User: The target is acylphosphatase from Thermodesulfobium.

Target sequence: MTLYAKVIGKVQGVYFRAFTQKIARELDLRGTVRNLSDGSVEVVAVGEEEKINKLIKELKKGSPGSKVIDIEIKKDKHDLDFEDFKIVY

Starting binder: SPIPVSPEERANAPEFLREAVRRLRRALARGGESAEDRREVRILLEFLREILGIEPDRALREVLAQ

Here is the predicted structure of the unmutated complex.
């Protein structure tokens, strides 16, 4: 399963990408996280649906000092091909 | 190699630390009765170590000294 998430709020400049990478790796998820030019954060995560749902819960809590206002979520049953979970710039 | 951080993130490290300690204190005050709380304590301690170079035993002493 592949998660496409757009995280909206006070989410840039607050270690959100590092937070996401840490959690995703612990959940055995692969993919990417990046800052978008509109101030949001894009998360792409690939793995088991149960683990993806746990990641979504952690994204809603956010990093210390962040404020997550909304998350736009799309799930796809097909797995994209990633080897690790990386911060992209 | 260390987790890459932006200049804005580096400037915000004191606020990040303060908020992380606050979250740790709240999770520890709940007594570790749930797996979710224990996981949150572990994640926050690992974050403080990896992002700010703060060892877990030092972070716990600061929280418990309150």
């Amino acid at each position: 399963m592949t998660l496409y998430a757009k995280v909206i709020g006070k989410v840039q400049g607050v270690y959100f990408r590092a937070f996401t990478q840490k959690i995703a790796r612990e959940l055995d998820l692969r993919g990417t996280v990046r800052n978008l030019s509109d101030g949001s954060v894009e998360v792409v995560a690939v793995g088991e649906e149960e683990k993806i749902n746990k990641l979504i819960k952690e994204l809603k809590k956010g990093s210390p000092g962040s404020k997550v206002i909304d998350i736009e979520i799309k799930k796809d049953k097909h797995d994209l091909d990633f080897e690790d979970f990386k911060i992209v710039y | 190699s260390p987790i890459p951080v932006s200049p804005e993130e580096r400037a915000n490290a004191p606020e990040f630390l303060r908020e992380a300690v606050r979250r740790l204190r709240r999770a520890l005050a709940r007594g570790g009765e749930s797996a979710e709380d224990r996981r949150e304590v572990r994640i926050l301690l690992e974050f403080l170590r990896e992002i700010l170079g703060i060892e877990p035993d030092r972070a716990l002493r600061e929280v418990l000294a309150q």

Advisor: All structures and outcomes here are computed predictions, with no experimental confirmation.

User: What does Phe16His/Arg58Glu do to the starting binder?

Advisor: It makes a poorer predicted binder. The binder's Phe16 rests against target Tyr15 and Pro64, while its Arg58, on helix 3, has no lasting contact. The variant cannot be placed reliably on the target, perhaps because the smaller, more polar histidine suits those rings less well. The starting design stays.

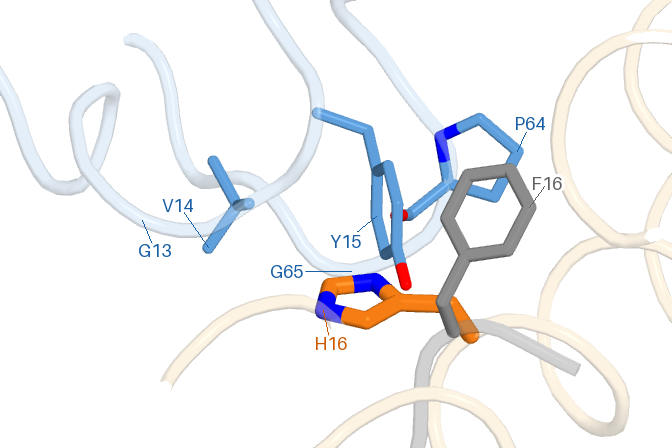
Phe16His is shown with the old side chain in gray, the new one in orange, and target residues including Tyr15 and Pro64 in blue. Dashes in these pictures mark polar contacts in a single prediction; the discussion ignores those that don't recur across predictions.

User: What about Ile3Met/Ala20Gln?

Advisor: This variant is predicted to bind much more weakly. In the binder, Ile3 of the opening loop touches target Ala18, and Ala20 of helix 1 sits against target Pro64. No dependable pose emerges afterward. Glutamine may be too large for the space beside that proline, though the methionine could also contribute.

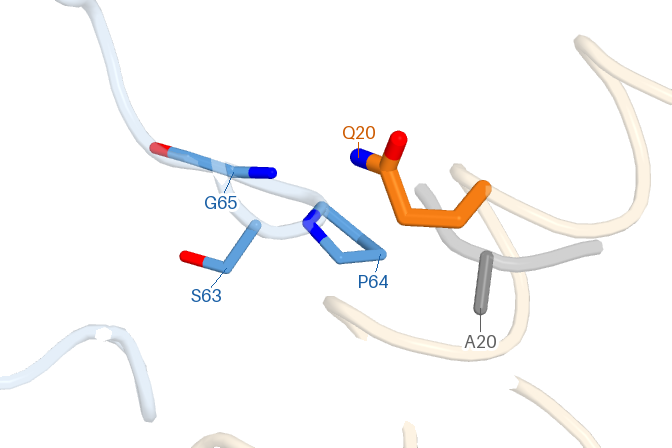
Ala20Gln is overlaid on the earlier design's pose, beside target Ser63, Pro64 and Gly65.

User: How does Gly32Leu/Ile51Val fare?

Advisor: It is a better predicted binder and becomes the best design so far. Binder position 32, in a loop, has no steady contact before or after. On helix 2, Val51 keeps isoleucine's contact with target Tyr15, and neighboring Leu52 joins it. The binder's Arg23 gains a hydrogen bond to the backbone of target Lys61, while its Pro4 leaves target Tyr89. The smaller valine may let the helix settle differently, but neither mutation is tested alone.

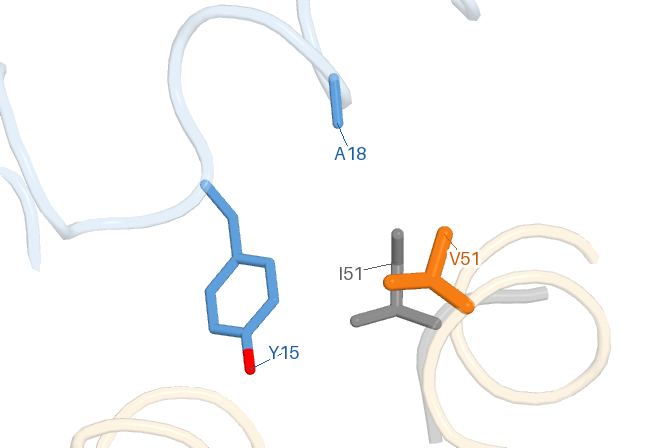
Ile51Val appears with target Tyr15 and Ala18.

User: And Glu8Leu/Glu40Asn on that design?

Advisor: Predicted binding is far weaker, so both are dropped. The binder's Glu8 lies against target Gly13, and its Glu40 forms a salt bridge with target Lys61. Neutral asparagine cannot keep that charge pairing, a plausible cost, but the variant has no trustworthy pose in which to check it.

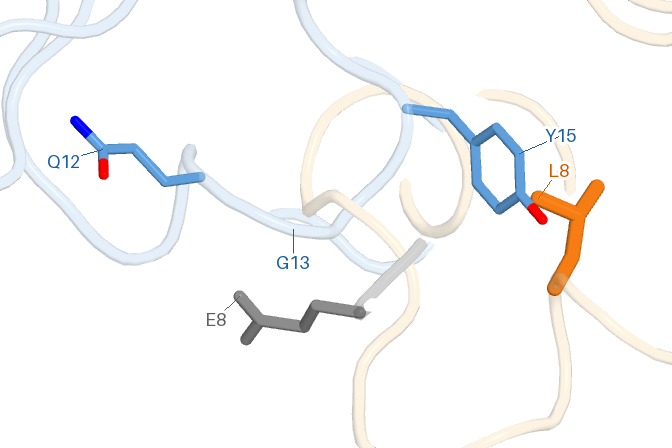
Glu8Leu is superimposed on the earlier pose, near target Gln12, Gly13 and Tyr15.

User: What happens with Glu9Asp/Arg10Gln?

Advisor: The variant is predicted to bind more tightly, and both mutations carry forward. The binder's Glu9, on helix 1, already hydrogen-bonds to the backbone of target Tyr15 and pairs with target Arg17. Asp9 keeps these interactions and extends the hydrogen bonding to the backbone of target Gly13 and Val14. The shorter side chain probably seats its carboxylate better among that loop's amide groups. Binder Ser6 also gains a hydrogen bond to target Arg17, while position 10 only grazes target Tyr15 either way.

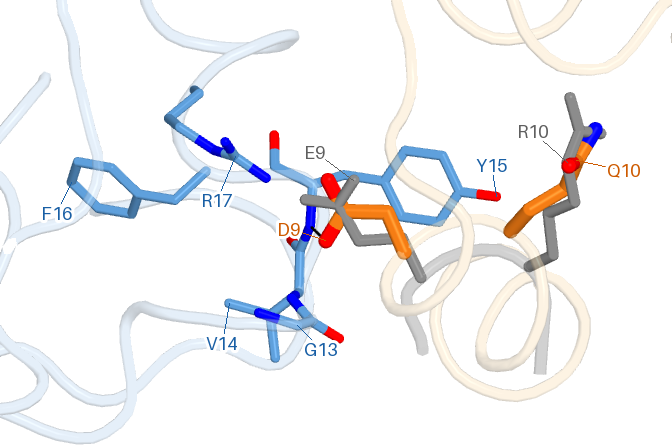
Glu9Asp and Arg10Gln are shown with the target stretch from Gly13 to Arg17.

User: How about Asp9Gly/Ala13Ser/Phe16Tyr?

Advisor: That is a much poorer predicted binder. The binder's Gly9 loses the whole aspartate network, its Ser13 loses alanine's contact with target Tyr15, and its Tyr16 retains target Tyr15 but not Pro64. The binder shifts, and its Ile3 and Ser6 lose contacts too. Removing the carboxylate is a likely cause, though all three mutations may matter.

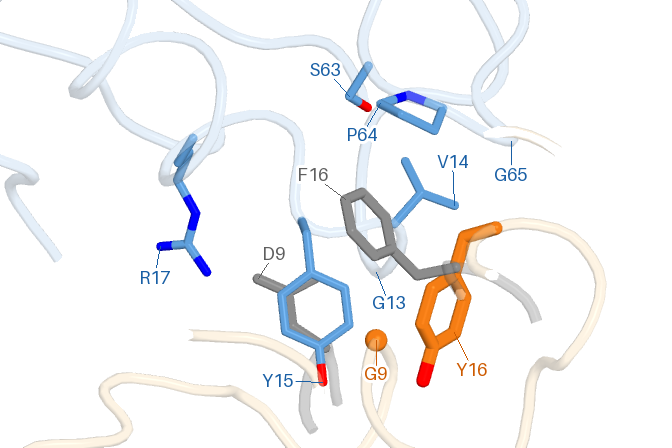
Asp9Gly and Phe16Tyr appear with target Gly13, Tyr15, Arg17 and Pro64.

User: What does Glu8Tyr/Asp9Phe/Ile43Tyr give?

Advisor: It is predicted to bind far more weakly. Beforehand, binder Glu8 touches target Gly13, binder Asp9 grips the same loop, and binder Ile43 meets target Phe19. With aromatic rings at all three, the binder's placement is uncertain. Phenylalanine offers neither aspartate's charge nor its side-chain hydrogen bonds, and the added bulk may crowd the interface.

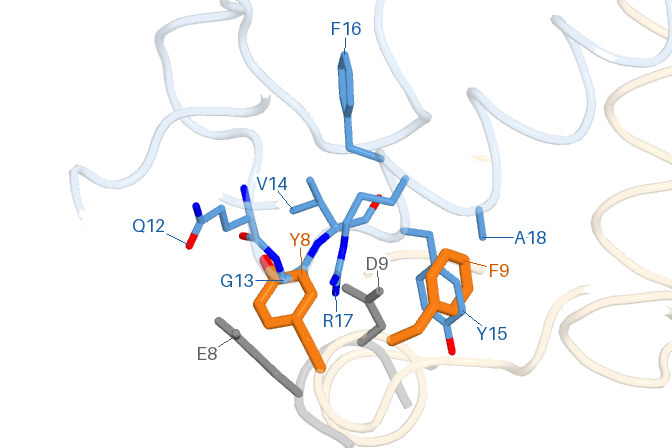
Asp9Phe and Glu8Tyr are laid onto the earlier pose, with target Gln12 through Ala18.

User: And Ser1Tyr/Phe16Val?

Advisor: Much weaker binding is predicted. The binder's Ser1 hydrogen-bonds through its backbone to target Arg25, whereas Tyr1 makes no stable contact. Binder Val16 touches target Val14 and Tyr15 but gives up Pro64, and the packing of the binder's Leu44 and Phe47 is disturbed. Valine seems too short to span the patch as phenylalanine does.

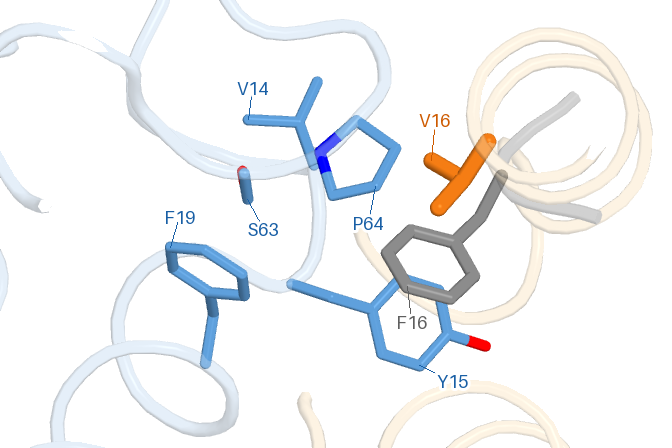
Phe16Val is shown among target Val14, Tyr15, Phe19 and Pro64.

User: What comes of Glu19Arg/Glu50Leu?

Advisor: A far poorer predicted binder results. The binder's Glu19 lies against target Pro64 and Gly65, and its Glu50 pairs with target Lys22. The variant yields no reliable complex. Leucine cannot form that salt bridge, which may explain the decline, although the arginine's share is unknown.

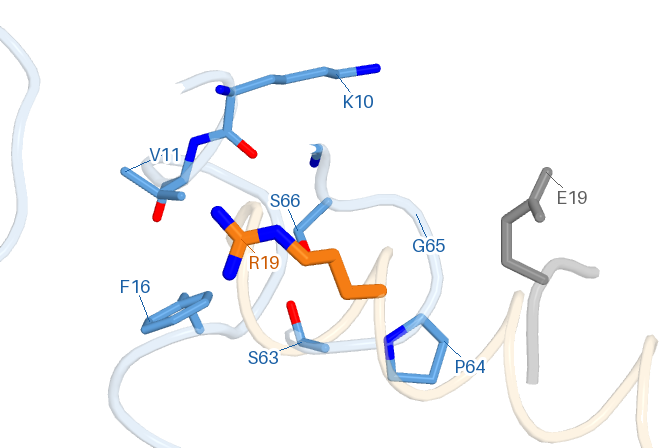
Glu19Arg is overlaid on the earlier pose, with target Lys10, Pro64, Gly65 and Lys67.

User: How does Gln10Arg/Leu17Tyr/Arg58Glu compare?

Advisor: It is predicted to bind more tightly and is now the best design so far. The binder's restored Arg10 only brushes target Tyr15, as glutamine does, and its positions 17 and 58 have no steady target contact before or after. The contacts do not explain the gain. Glu58 being acceptable here does suggest that Phe16His is the trouble in the first variant.

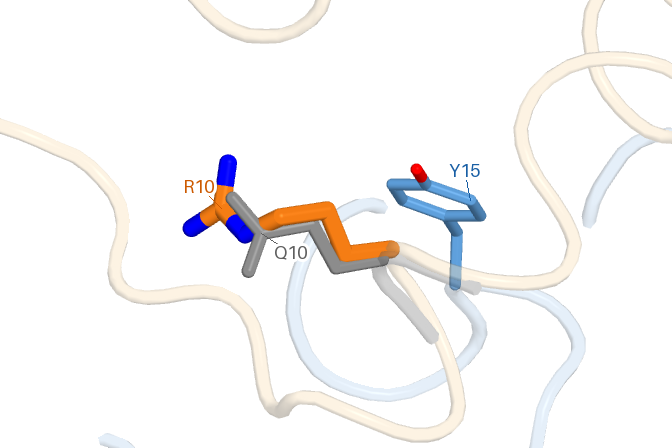
Gln10Arg appears beside target Tyr15.

User: What about Asp9Ser/Leu44Gln?

Advisor: The predicted binding is much weaker. Binder Asp9 holds the target's Gly13 to Tyr15 backbone and Arg17, while binder Leu44 lies against target Phe19. No convincing pose remains. Serine gives up the charge and glutamine brings a polar group to a hydrophobic contact, so either could be responsible.

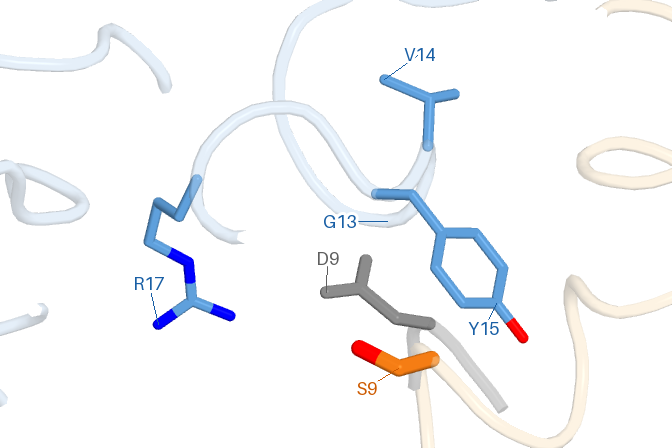
Asp9Ser is superimposed on the earlier pose, with target Gly13, Val14, Tyr15 and Arg17.

User: And Pro4Ala/Glu19Lys?

Advisor: This is a better predicted binder, and both mutations are kept. The binder's Pro4 rests on target Ile87, whereas Ala4 only skims that residue and target Ala18, Gln21 and Tyr89. Binder Lys19 lies against target Pro64 and Gly65 just as glutamate does, presumably using its carbon chain. The binder's Ser1 gains a backbone hydrogen bond to target Arg25, and its Ile43 leaves target Phe19. Removing proline may let the opening loop adjust, but the two effects cannot be separated.

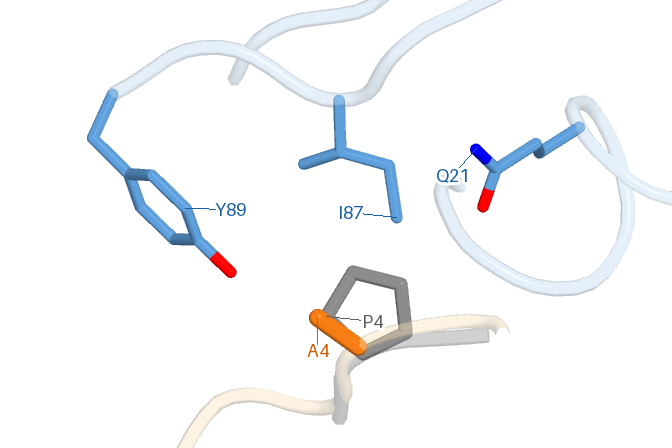
Pro4Ala is shown with target Gln21, Ile87 and Tyr89.

User: What does Phe16His/Lys19Glu do?

Advisor: It gives a much poorer predicted binder. The binder's Phe16 spans target Tyr15 and Pro64, and its Lys19 meets target Pro64 and Gly65, but the variant cannot be positioned with confidence. Since earlier designs accommodate Glu19, histidine is the likelier cause, again suggesting that this patch favors a nonpolar ring.

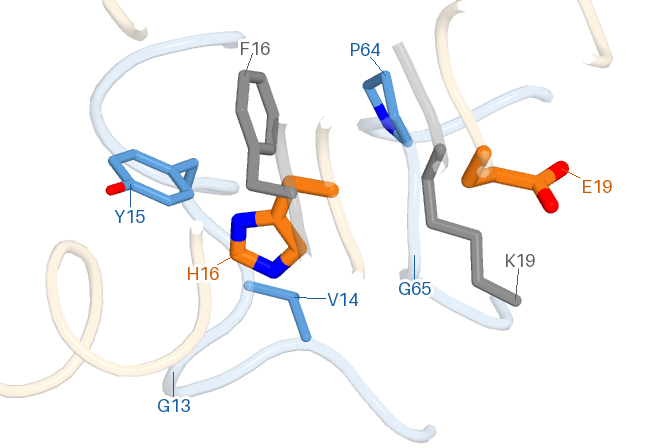
Phe16His and Lys19Glu appear with target Tyr15, Pro64 and Gly65.

User: How does Ala13Leu/Pro56Phe turn out?

Advisor: It is predicted to bind more weakly. Binder Leu13 touches target Tyr15 as alanine does, and position 56 on helix 3 has no lasting contact either way. The binder's Ile3 picks up target Gln21, but its Val51 loses target Tyr15. The larger leucine may upset the shared packing around that tyrosine.

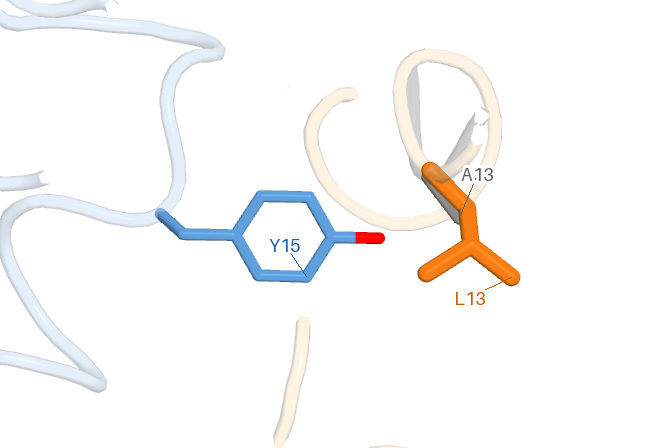
Ala13Leu is shown next to target Tyr15.

User: What about Lys19Arg/Val51Ala?

Advisor: The variant is a poorer predicted binder. Binder Arg19 preserves lysine's contacts with target Pro64 and Gly65, but binder Ala51 no longer reaches target Tyr15. Isoleucine and valine both make that contact, so alanine probably trims the side chain too far, though the arginine may also cost something.

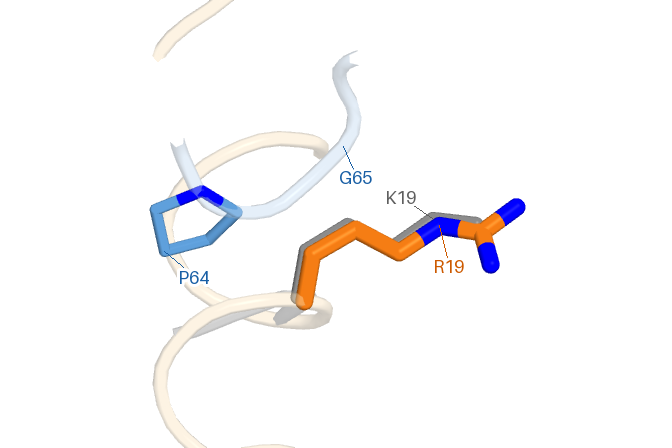
Lys19Arg appears with target Pro64 and Gly65.

User: And Phe16Tyr/Ala20Gly?

Advisor: Binding is predicted to be far weaker. The binder's Phe16 and Ala20 both meet target Pro64, with Phe16 also against target Tyr15, and the variant has no credible pose. The added hydroxyl may fit poorly, while glycine removes a packing methyl group and tends to destabilize helices. Both variants carrying Tyr16 fare badly, but neither isolates it.

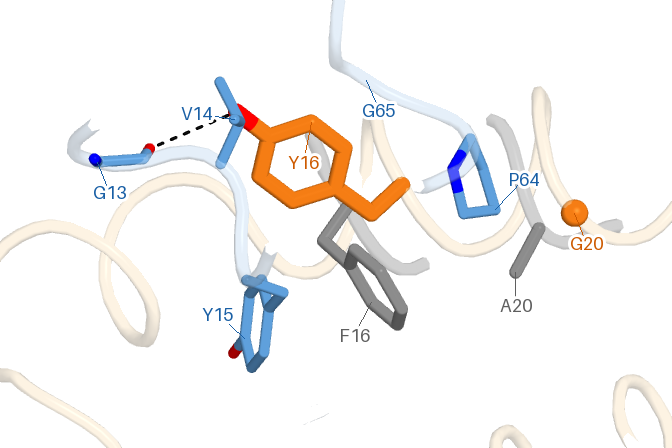
Phe16Tyr and Ala20Gly are shown with target Tyr15, Pro64 and Gly65.

User: What is the effect of Glu36Gln/Glu50Ala?

Advisor: It makes a far poorer predicted binder. Binder Glu36 sits near the similarly charged target Glu58, and Gln36 removes that repulsion while just brushing target Lys61. Binder Ala50, however, loses the salt bridge to target Lys22, and new contacts from binder Ile43 to target Phe19 and Ile23 do not compensate. Both variants lacking Glu50 decline sharply, which suggests that this bridge matters.

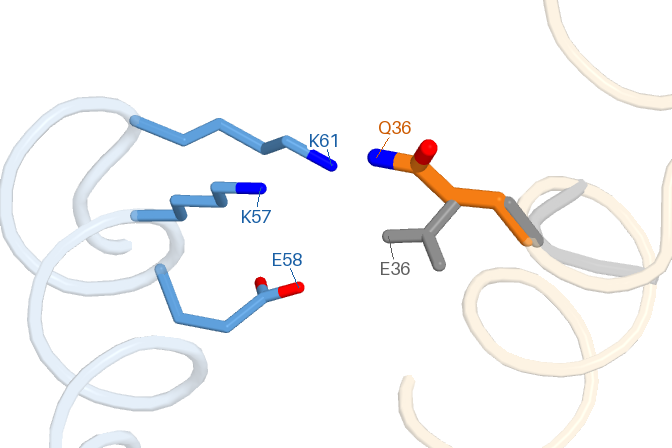
Glu36Gln appears with target Lys57, Glu58 and Lys61.

User: How about Ala4Leu/Glu40Tyr/Leu52Tyr?

Advisor: It is predicted to bind much more weakly. Binder Ala4 has only glancing contacts, but its Glu40 pairs with target Lys61 and its Leu52 leans on target Tyr15. The new contacts cannot be read with any certainty. A lost salt bridge would fit the Glu40Asn variant too, although the bulkier side chains could also interfere.

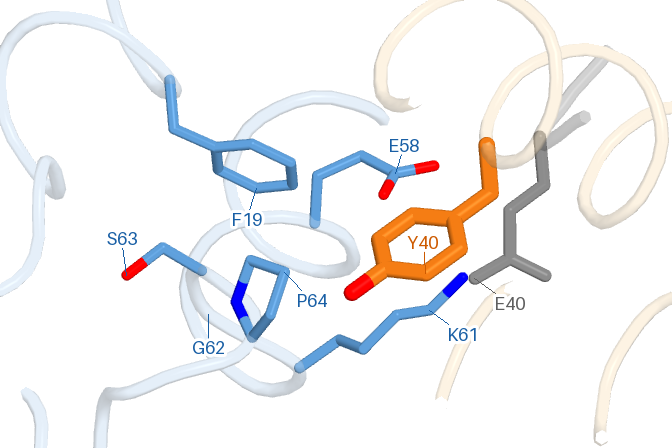
Glu40Tyr is shown with target Phe19, Glu58, Lys61 and Pro64.

User: What happens with Ala4Leu/Asp9Gln?

Advisor: This variant is a much poorer predicted binder. It replaces the binder's lightly engaged Ala4 and the Asp9 that holds the target loop and Arg17, and no reliable pose results. Glutamine is longer than aspartate and uncharged. Since the similarly sized glutamate can occupy this site, the missing charge is a reasonable suspect, though Leu4 is not cleared.

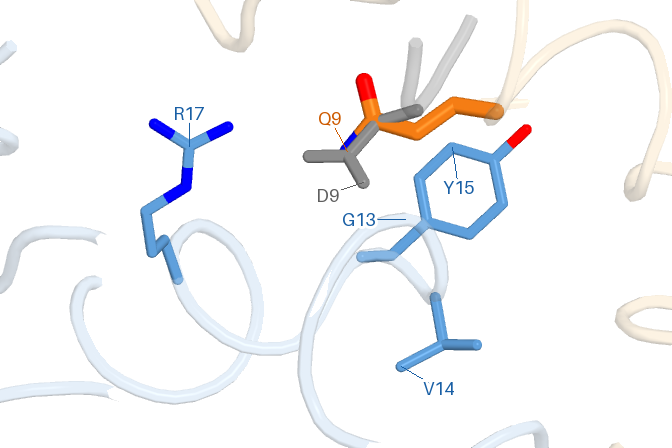
Asp9Gln appears with target Gly13, Val14, Tyr15 and Arg17.

User: Which design is best overall, and what does this target want from a binder?

Advisor: The best is the design reached with Pro4Ala/Glu19Lys: SPIAVSPEDRANAPEFYRKAVRRLRRALARGLESAEDRREVRILLEFLREVLGIEPDEALREVLAQ

Relative to the start, it carries Pro4Ala/Glu9Asp/Leu17Tyr/Glu19Lys/Gly32Leu/Ile51Val/Arg58Glu. It is a far better predicted binder, with a confidently modelled interface.

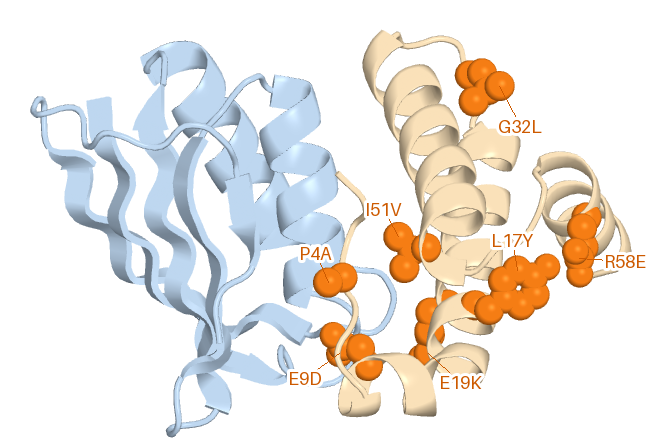
The whole final complex shows the target in pale blue and the binder in pale orange, with side chains that differ from the start as orange spheres.

Because the mutations come in groups, the lessons for single positions are inferences. The predictions favor a carboxylate at binder position 9, preferably aspartate, to meet the backbone of target Gly13, Val14 and Tyr15 and the charge of target Arg17. They favor phenylalanine at binder position 16, spanning target Tyr15 and Pro64, with small alanines at 13 and 20. On helix 2, the binder's hydrophobic Val51 and Leu52 help surround target Tyr15, while its Leu44 and Phe47 cover target Phe19. Glutamates at binder positions 40 and 50 complement target Lys61 and Lys22, whereas position 19 accepts either charge.

The predictions disfavor neutral residues at binder positions 9, 40 and 50, smaller or more polar replacements for Phe16, extra bulk at 13 or 20, and trimming 20 to glycine or 51 to alanine.